# Editing a nanobody against a Methylobacterium DUF29 protein

A helical surface that mixes hydrocarbon with charge poses a chemical problem: a binder has to cover the nonpolar side chains without stripping water from charged groups that then find no partner. The site on this DUF29 domain-containing protein from Methylobacterium is such a surface, with leucine, alanine and tryptophan close to lysine, arginine and aspartate.

Target sequence: MVEPAPGTPAALVRRLLANLLKAALTADDRHSLAWRQEARRIRSQLMANPSALERLKIDGLWWLAIGDAEAPELRAEEKMIEWGQPKICPITIAEISASDFDVDRAVQHLRETAATG

Starting nanobody (VHH): QWQLVESGGGLVQAGGSLRLSCTASGFTYRIEGEGWYRQTAGNEREWVAFISSGGKTNYADSVKGRFTISRDNAKNTVYLQMNSLKPEDTAVYYCAAFYFTRDENDFYWGQGTPVTVSS

Modelled complex:
């Protein structure tokens, strides 16, 4: 069985989404800052070859990232925050690739999506 | 060669229970997760539940508290335990496997198993 190598576009998008989610879920500003910084590094790495993102099925990566976001640093009530209608990732591949993509804006969008269901 | 085989569908009265099974075989890439979707006539498929290869689960709001997804790795089988069934749960239920190739990812779909919940 073949597994994706670390650093592939799919693995990186999965990690990007997980870091954005953790930053959105936590009430701890130090953890949120650290996860936002990691998301920025990952997005920069993806932008070295943005055309590689075009084939990815983001909704599957989103499902995996939701599980990854259950980090041990989150408190139990933070882990119980549910994302409303998770058929579709709230962030598109096109948005991740856009020159104006901003991690803080993305985190705020995720927080607003979780609050409204 | 790749197969996802669903079973366990059928007719049940409202308030009843069913357990769906989805057995995977022949995959040449690692399955990263499996899920259940459902579809009624004239509508798009609706996501129901997902379980990652690491065992993390997630559920649609409409089924949370009533449905449980689980996996038996020894049997390569994913289950959907459906309790407190409602007529609104009537649909064809599809198993899906999410997998990575070298450069891409995709879903592989089963054939579907119909579930009818009578009032």
């Amino acid at each position: 069985m073949v597994e994706p190598a670390p650093g592939t576009p799919a693995a990186l998008v999965r990690r990007l989404l997980a870091n954005l989610l953790k930053a959105a879920l936590t009430a701890d500003d130090r953890h949120s800052l650290a996860w936002r910084q990691e998301a920025r590094r990952i997005r920069s790495q993806l932008m070295a070859n943005p055309s590689a993102l075009e084939r990815l099925k983001i909704d599957g990566l989103w499902w995996l990232a939701i599980g990854d976001a259950e980090a041990p640093e989150l408190r139990a009530e933070e882990k119980m925050i549910e994302w409303g209608q998770p058929k579709i990732c709230p962030i598109t591949i096109a948005e991740i690739s856009a020159s104006d993509f901003d991690v803080d804006r993305a985190v705020q969008h995720l927080r607003e999506t979780a609050a409204t269901g | 060669q790749w197969q996802l085989v669903e079973s366990g569908g059928g007719l049940v009265q409202a308030g009843g229970s069913l357990r769906l099974s989805c057995t995977a075989s022949g995959f040449t890439y690692r399955i990263e997760g499996e899920g259940w979707y459902r579809q009624t006539a004239g509508n798009e498929r609706e996501w129901v539940a997902f379980i990652s290869s690491g065992g993390k689960t997630n559920y649609a709001d409409s089924v949370k508290g009533r449905f449980t997804i689980s996996r038996d790795n020894a049997k390569n089988t994913v289950y959907l335990q459906m309790n407190s069934l409602k007529p609104e749960d009537t649909a064809v239920y599809y198993c899906a496997a999410f997998y990575f190739t070298r450069d891409e990812n995709d879903f592989y779909w089963g054939q579907g198993t119909p579930v009818t919940v009578s009032s």

All structures and binding effects here are computed rather than measured, and may be mistaken. Numbering is sequential along each chain and follows no antibody scheme. Edits are always in the binder, and target residues are marked as such. Each step is compared with the baseline, the best design up to that point.

## Step 1: p.Tyr29Phe + p.Asp106Arg

Predicted annotation for p.Tyr29Phe + p.Asp106Arg: strongly affinity-reducing. In the baseline, Tyr29 of CDR1 has no stable partner, while Asp106 of CDR3 lies against target Lys57. The variant cannot be placed reliably on the target. Arginine may repel that lysine, although the lost tyrosine hydroxyl could also matter. The starting design remains the baseline.

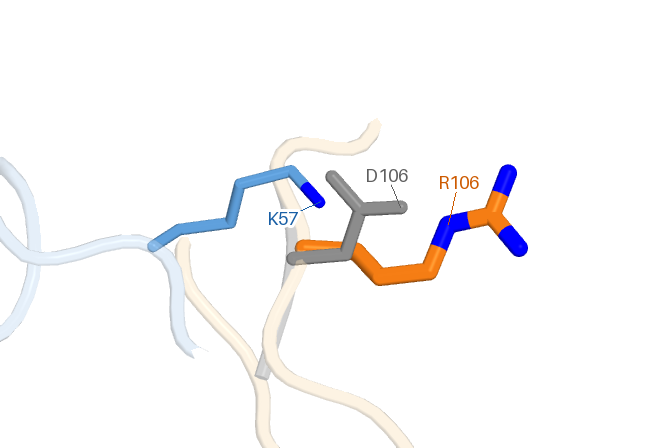
The p.Asp106Arg edit beside target Lys57, overlaid on the earlier pose, with the old side chain gray, the new one orange and the target residue blue. Only one of the repeated predictions is pictured each time, with dashes for its possible hydrogen bonds; the text follows the consensus of the predictions, so the two can differ.

## Step 2: p.Lys56Ser + p.Asn58Leu

The p.Lys56Ser + p.Asn58Leu variant is predicted to bind far more tightly than the baseline. In CDR2, Ser56 keeps the contact with target Gly67 but gives up the lysine's salt bridge to target Glu70. Asn58 only grazes target Ile66, whereas Leu58 settles against target Trp63 and Ile66.

Elsewhere, Asp61 forms a salt bridge with target Lys87, Asp106 forms one with target Lys57, and Phe100 reaches target Ala11. Covering nonpolar surface with leucine is a plausible source of the gain, but neither edit is tested alone. Both enter the baseline.

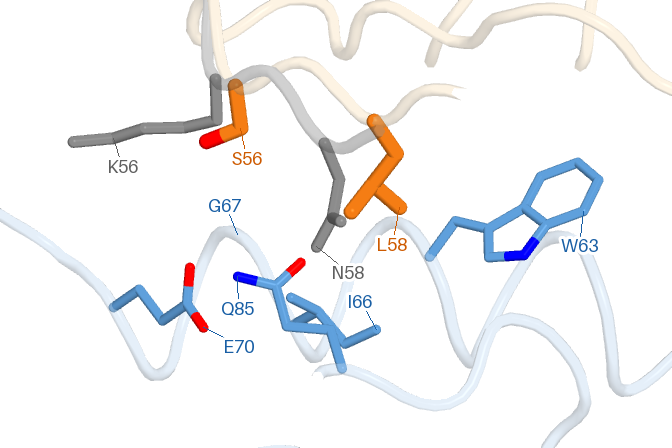
The p.Lys56Ser + p.Asn58Leu edits with target Trp63, Ile66, Gly67 and Glu70.

## Step 3: p.Arg30Phe + p.Thr101Val

Here p.Arg30Phe + p.Thr101Val is examined. Predicted binding is diminished. Arg30 in CDR1 rests on target Glu3, and Phe30 spreads across target Val2, Glu3 and Pro4. In CDR3, Val101 loses the threonine's faint contact with target Pro4 and Thr8, while Asp103 gains target Pro9. These contacts do not readily explain the decline. Neither edit is kept.

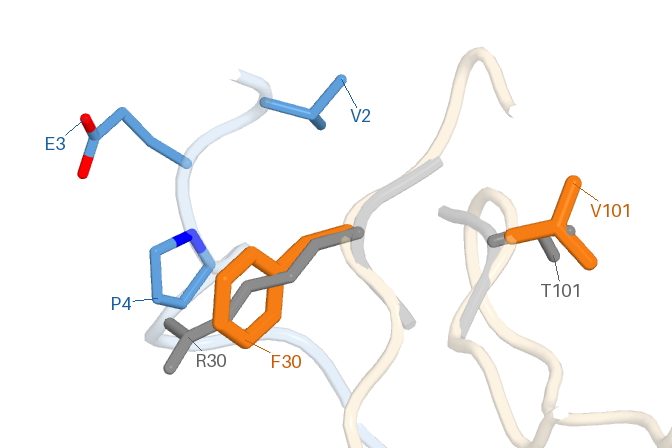
The p.Arg30Phe + p.Thr101Val edits with target Val2, Glu3 and Pro4.

## Step 4: p.Phe50Trp + p.Leu58Tyr

The modelled grip of the p.Phe50Trp + p.Leu58Tyr variant loosens sharply. In the baseline CDR2, Phe50 covers target Trp63 and Leu64, and Leu58 covers target Trp63 and Ile66. With both enlarged, no dependable pose emerges, perhaps because they crowd around the same tryptophan. The baseline stands.

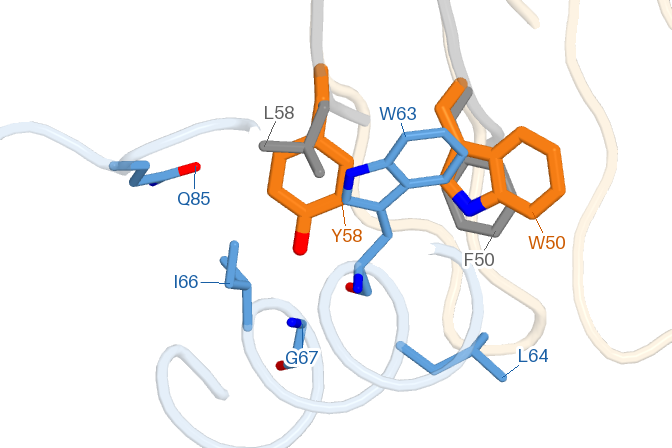
The p.Phe50Trp + p.Leu58Tyr edits overlaid on the earlier pose, with target Trp63, Leu64 and Ile66.

## Step 5: p.Asp103Val + p.Glu104Asp

Predicted annotation for p.Asp103Val + p.Glu104Asp: affinity-enhancing. In CDR3, Asp103 skims target Ala52 and Leu56, and Val103 extends this light contact to target Pro9 and Arg55. Asp104 still lies against target Arg55 but lacks the glutamate's salt bridge. Meanwhile, Asn105 gains target Ala10. The loop may sit better overall, though the edited residues' own contacts offer little explanation. Both edits are carried forward.

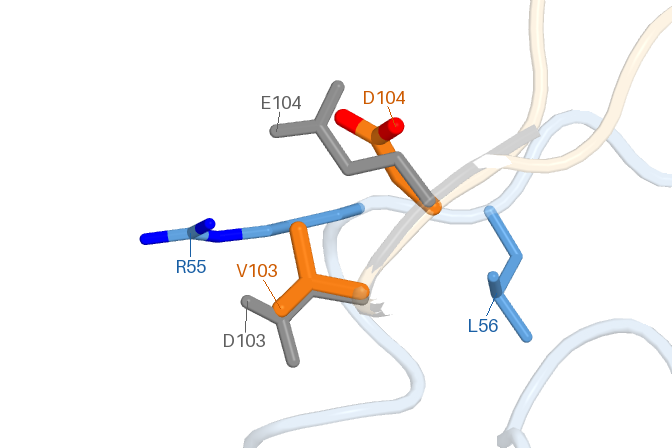
The p.Asp103Val + p.Glu104Asp edits with target Arg55 and Leu56.

## Step 6: p.Phe98Ser

The p.Phe98Ser variant is expected to bind far less tightly than the baseline. Phe98 in CDR3 lies across target Gly60, Leu61 and Leu64, and with serine the binding geometry becomes uncertain. Glycine leaves room for a ring to approach a helix closely, and a small polar side chain probably leaves that space unfilled. Phe98 stays.

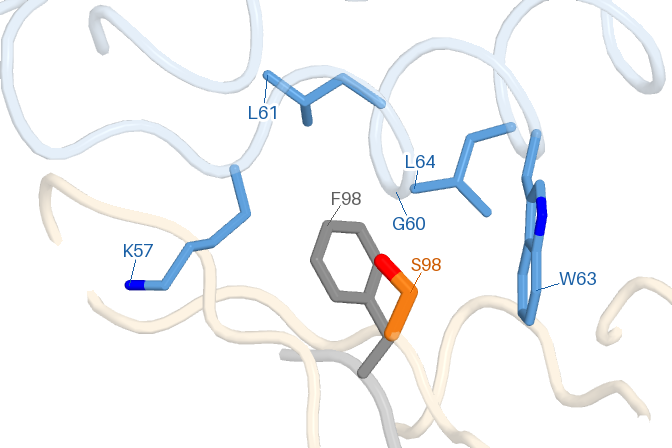
The p.Phe98Ser edit with target Gly60, Leu61 and Leu64.

## Step 7: p.Phe100Glu

Here p.Phe100Glu is examined. Computed binding is greatly diminished. Phe100 in CDR3 spans target Ala10, Ala11, Leu61 and Leu64. Glu100 retains only target Ala10, a contact that Asn105 now loses. A carboxylate is costly to bury and likely makes a poor substitute for a ring among these nonpolar groups. The edit is dropped.

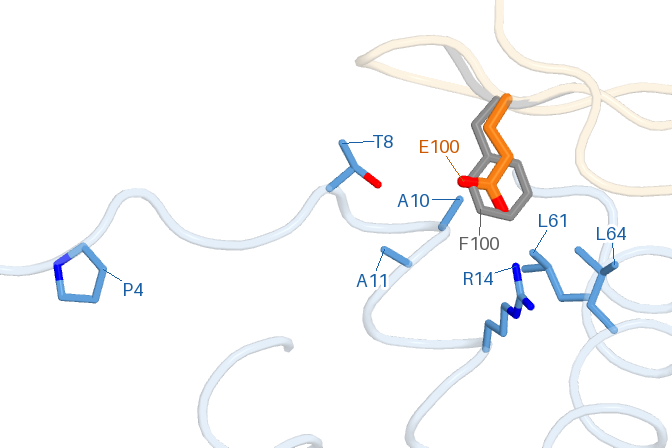
The p.Phe100Glu edit with target Ala10, Ala11, Leu61 and Leu64.

## Step 8: p.Tyr29Asp + p.Arg102His

The predicted grip of the p.Tyr29Asp + p.Arg102His variant loosens greatly. In this baseline, Tyr29 touches target Val2, while Arg102 of CDR3 only brushes target Thr8 and Pro9. Such peripheral contacts hardly explain why the variant has no reliable pose. An effect on loop shape is possible. The baseline is unchanged.

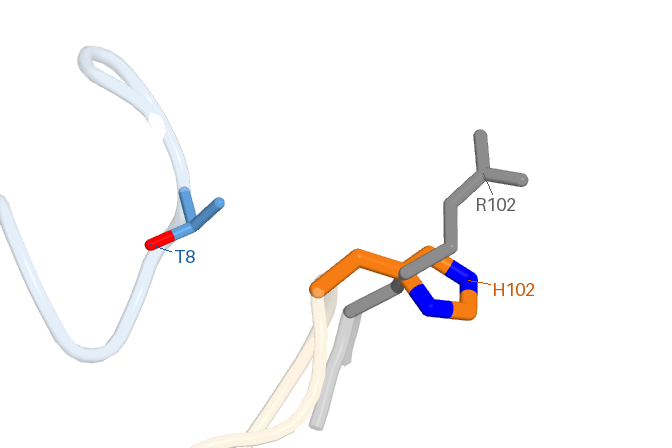
The p.Arg102His edit with target Thr8.

## Step 9: p.Phe100Arg + p.Asn105Leu

Predicted annotation for p.Phe100Arg + p.Asn105Leu: strongly affinity-reducing. Asn105 in CDR3 fits against target Ala10, Leu56, Lys57 and Leu61, and hydrogen-bonds to the backbone of that lysine. A leucine side chain cannot make this bond, and Arg100 brings charge to the nonpolar seat of Phe100. Either could explain why the variant is not placed with confidence. Both are discarded.

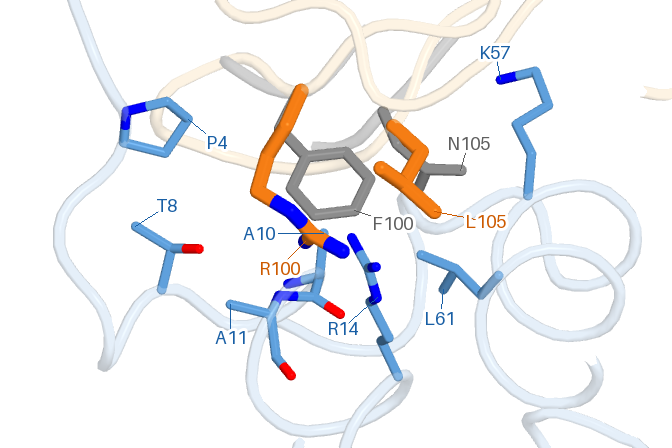
The p.Phe100Arg + p.Asn105Leu edits overlaid on the earlier pose, with target Ala10, Arg14, Lys57 and Leu61.

## Step 10: p.Phe98Tyr + p.Asp106Trp

The p.Phe98Tyr + p.Asp106Trp variant is predicted to bind much less tightly than the baseline. Tyr98 keeps target Gly60 and Leu64, but trades packing against target Leu61 for a hydrogen bond to its backbone. Trp106 leans on target Lys57 in place of the salt bridge, and Asn105 loses target Ala10 and Leu61. The new hydrogen bond apparently does not repay these losses. The baseline holds.

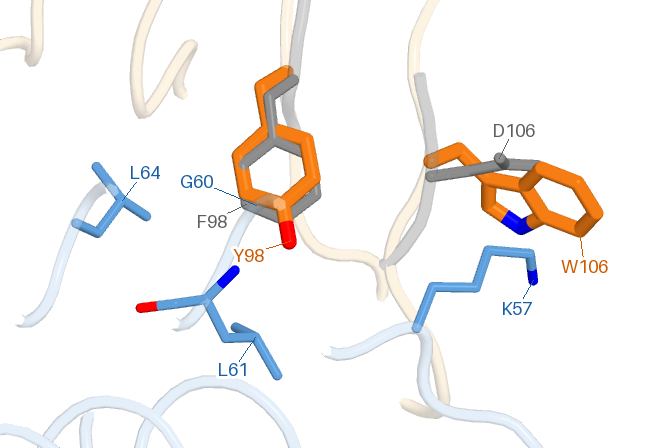
The p.Phe98Tyr + p.Asp106Trp edits with target Lys57, Gly60, Leu61 and Leu64.

## Step 11: p.Phe50Gln + p.Phe107Ala

Here p.Phe50Gln + p.Phe107Ala is examined. Modelled binding falls steeply. Phe50 and the CDR3 residue Phe107 both meet target Trp63 in the baseline, and Phe50 also covers target Leu64. The variant yields no trustworthy pose, plausibly because removing both rings leaves the tryptophan poorly covered. Neither edit is retained.

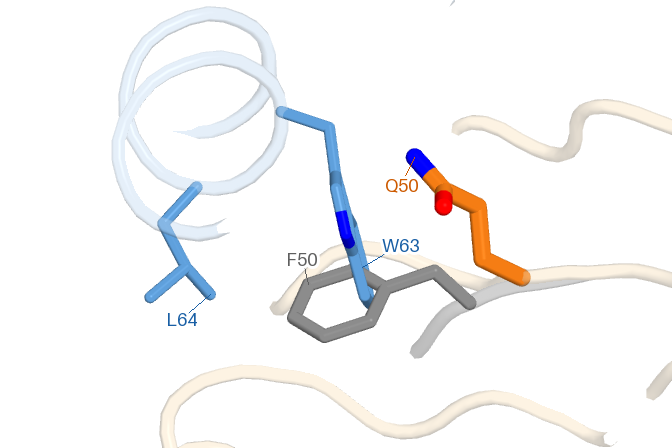
The p.Phe50Gln edit with target Trp63 and Leu64.

## Step 12: p.Glu32Trp + p.Phe98Gly

The computed grip of the p.Glu32Trp + p.Phe98Gly variant loosens severely. In the baseline, Glu32 of CDR1 forms a salt bridge with target Arg14 and, like Phe98, touches target Leu64. The variant's placement is unresolved. Step 6 suggests that losing the Phe98 ring could suffice, so the effect of Trp32 is unknown. The baseline stays.

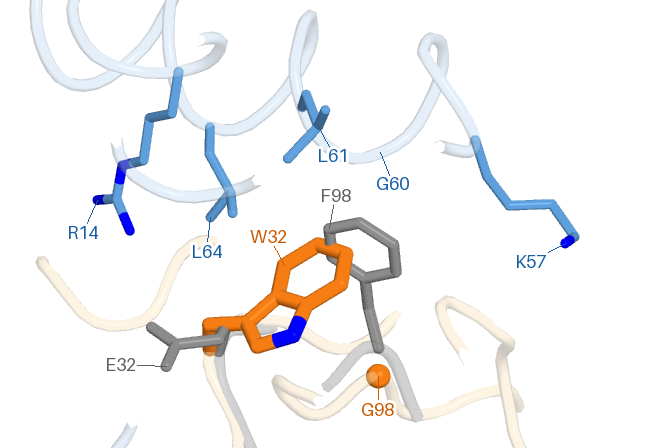
The p.Glu32Trp + p.Phe98Gly edits overlaid on the earlier pose, with target Arg14, Gly60, Leu61 and Leu64.

## Step 13: p.Glu32Ala + p.Leu58Asn

Predicted annotation for p.Glu32Ala + p.Leu58Asn: strongly affinity-reducing. Alanine removes the charge that pairs with target Arg14, and asparagine returns a polar amide to the position facing target Trp63 and Ile66. No convincing pose results. This fits a useful role for Leu58, but does not separate it from that of Glu32. Both edits are set aside.

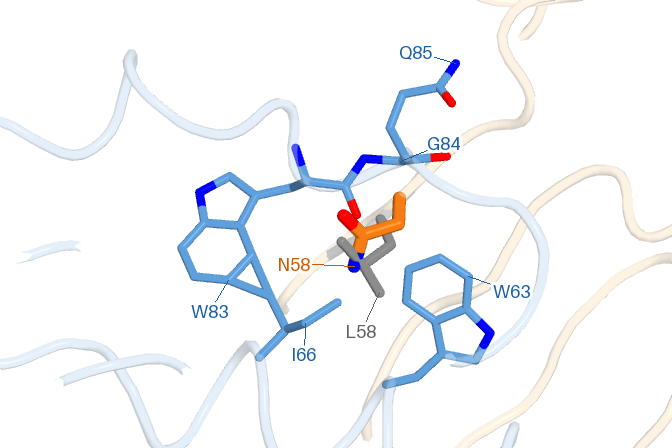
The p.Leu58Asn edit with target Trp63, Ile66 and Trp83.

## Step 14: p.Phe107Trp

The p.Phe107Trp variant is expected to bind more tightly than the baseline. Trp107 preserves the contact with target Trp63, and also lies against target Asp59 and hydrogen-bonds to it. The indole offers an NH donor that phenylalanine lacks, along with a broader face. These gains appear to outweigh Asp104 easing away from target Arg55 and Asn105 from target Leu61. The edit joins the baseline.

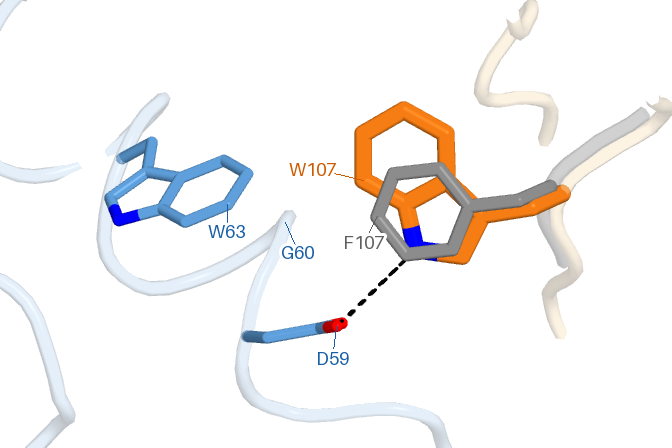
The p.Phe107Trp edit with target Asp59, Gly60 and Trp63.

## Step 15: p.Leu58Ile + p.Asn105Val

Here p.Leu58Ile + p.Asn105Val is examined. Predicted binding is much diminished. Ile58 keeps target Trp63 but misses target Ile66. Val105 lacks the backbone hydrogen bond and sits against target Lys57, Gly60, Leu61 and Leu64.

The pose shifts: CDR1 gains contacts with target Met1 and Val2, while Phe50 loses target Leu64, Phe98 loses target Gly60, and Asp61 loses its salt bridge to target Lys87. Contacts at the chain end seem a poor exchange for the central fit. Neither edit is kept.

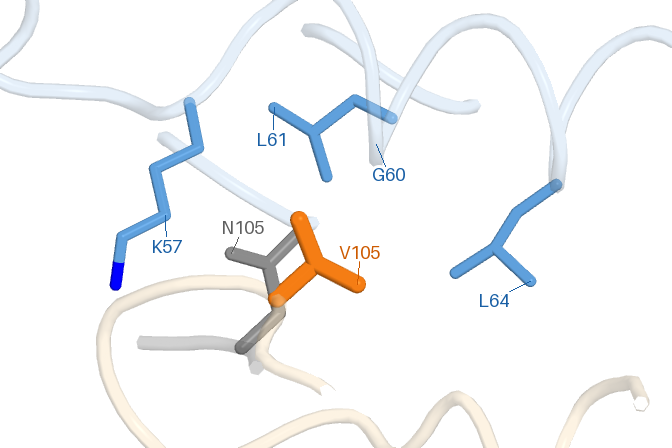
The p.Asn105Val edit with target Lys57, Gly60, Leu61 and Leu64, the old binder overlaid on the new pose.

## Step 16: p.Asp104Glu + p.Asn105Gly

The modelled grip of the p.Asp104Glu + p.Asn105Gly variant loosens sharply. Where Asp104 makes only glancing contacts, Glu104 reaches target Leu56 and restores the salt bridge to target Arg55. CDR1 again gains target Met1 and Val2. However, Gly105 gives up the asparagine's close packing and hydrogen bond, and Asp106 loses its salt bridge to target Lys57. Anchoring at that lysine probably matters more than pairing with the arginine. The baseline stands.

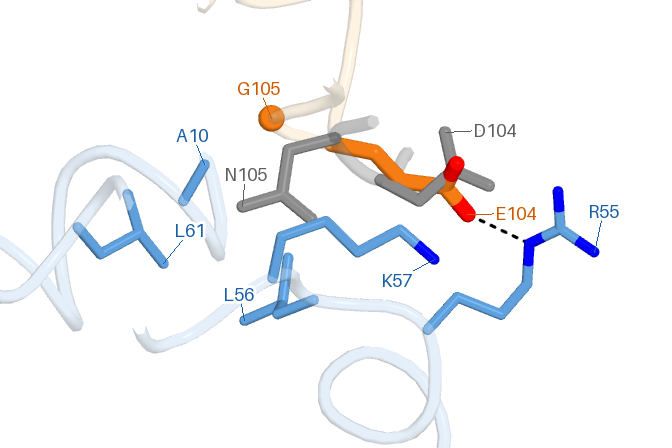
The p.Asp104Glu + p.Asn105Gly edits with target Ala10, Arg55, Leu56 and Lys57.

## Step 17: p.Phe98Met + p.Asp104Trp

Predicted annotation for p.Phe98Met + p.Asp104Trp: strongly affinity-reducing. Met98 holds target Gly60 and Leu64 but loses target Leu61, and Trp104 rests on target Arg55. Asn105 exchanges target Leu56 for target Leu61, while Trp107 parts from target Asp59. Either edit may disturb the seating of CDR3, and both are dropped.

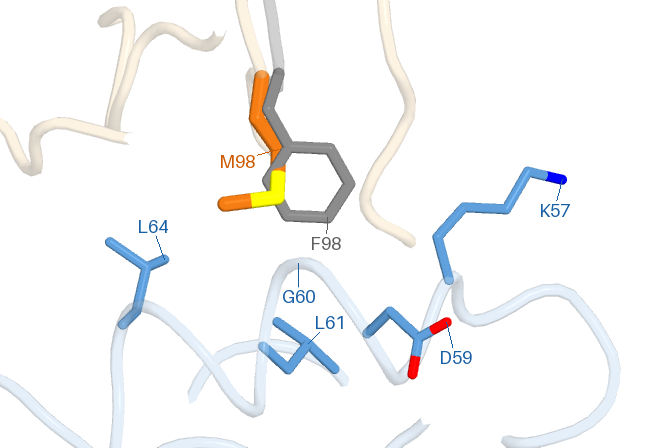
The p.Phe98Met edit with target Asp59, Gly60, Leu61 and Leu64.

## Step 18: p.Glu32Val + p.Tyr59Gln

The p.Glu32Val + p.Tyr59Gln variant is predicted to bind far less tightly than the baseline. Val32 still touches target Leu64 but cannot pair with target Arg14. In CDR2, Gln59 loses the tyrosine's marginal contact with target Lys87. The Asp61 salt bridge to that lysine also disappears, as does the packing of Trp107 against target Asp59. The lost charge pairs are a likely cause. The baseline is unchanged.

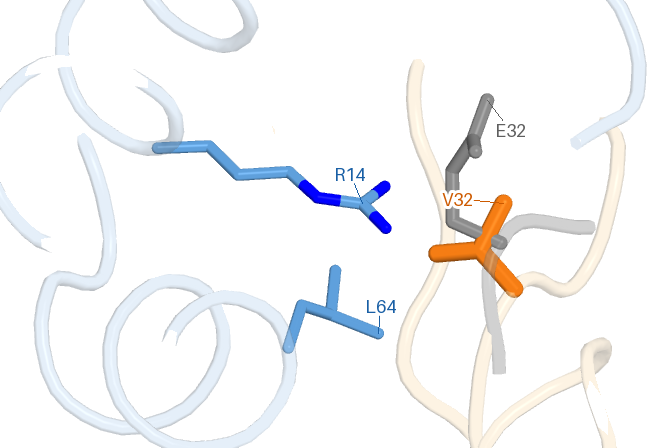
The p.Glu32Val edit with target Arg14 and Leu64.

## Step 19: p.Phe50Gln + p.Trp107Thr

Here p.Phe50Gln + p.Trp107Thr is examined. Computed binding is diminished. Gln50 retains target Trp63 but loses target Leu64, and Thr107 makes no lasting contact. Trp47 and Asp61 let go of target Lys87, and Phe98 trades target Gly60 for target Trp63. Reduced aromatic coverage probably costs more than Ser56 recovers by nestling against target Gly67 and hydrogen-bonding to its backbone. Neither edit is carried forward.

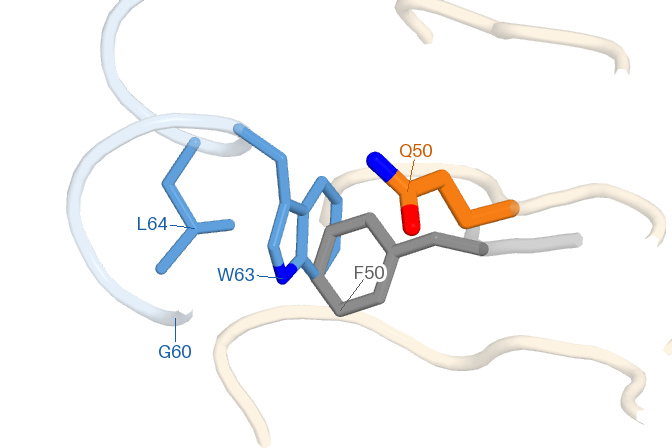
The p.Phe50Gln edit with target Gly60, Trp63 and Leu64.

## The resulting design

The best design in the series carries p.Lys56Ser + p.Asn58Leu + p.Asp103Val + p.Glu104Asp + p.Phe107Trp. It is predicted to bind far better than the start, and its interface is modelled with confidence.

Final sequence: QWQLVESGGGLVQAGGSLRLSCTASGFTYRIEGEGWYRQTAGNEREWVAFISSGGSTLYADSVKGRFTISRDNAKNTVYLQMNSLKPEDTAVYYCAAFYFTRVDNDWYWGQGTPVTVSS

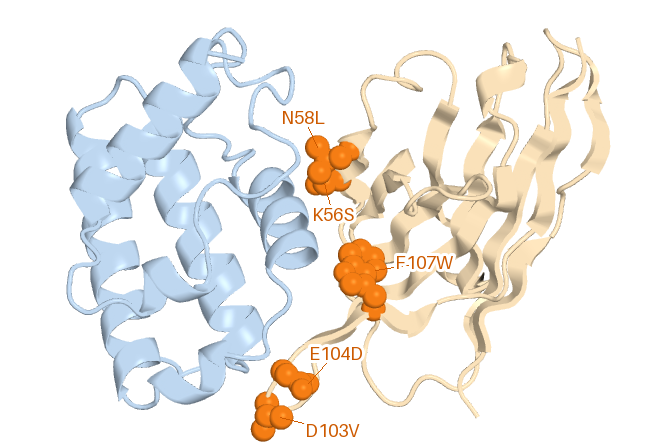
The whole final complex, with the target pale blue, the binder pale orange and the side chains that differ from the start as orange spheres.

## What this target wants from a binder

The predictions favor a nonpolar, largely aromatic cover over the helix bearing target Gly60, Leu61, Trp63, Leu64 and Ile66. The clearest evidence comes from single edits, which support Phe98 over serine, Phe100 over glutamate, and Trp107, with its hydrogen bond to target Asp59, over phenylalanine. Phe50 and Leu58 extend this cover, with support from paired edits only. Framework Trp47 also makes contact but is untested.

Around this core, the predictions favor acidic side chains facing the target's bases: Glu32 at target Arg14, Asp61 at target Lys87 and Asp106 at target Lys57. They also favor a small amide, Asn105, that can hydrogen-bond to the backbone of target Lys57. A salt bridge to target Arg55 appears dispensable.

The changes to avoid, by these predictions, are small or charged replacements for the central rings. With less certainty about each individual edit, the same holds for enlarging binder positions 50 and 58 together, removing the acids at 32 or 106, and replacing Asn105 with glycine or a hydrocarbon side chain. Added contacts at the target's N terminus do not rescue any variant in which they appear.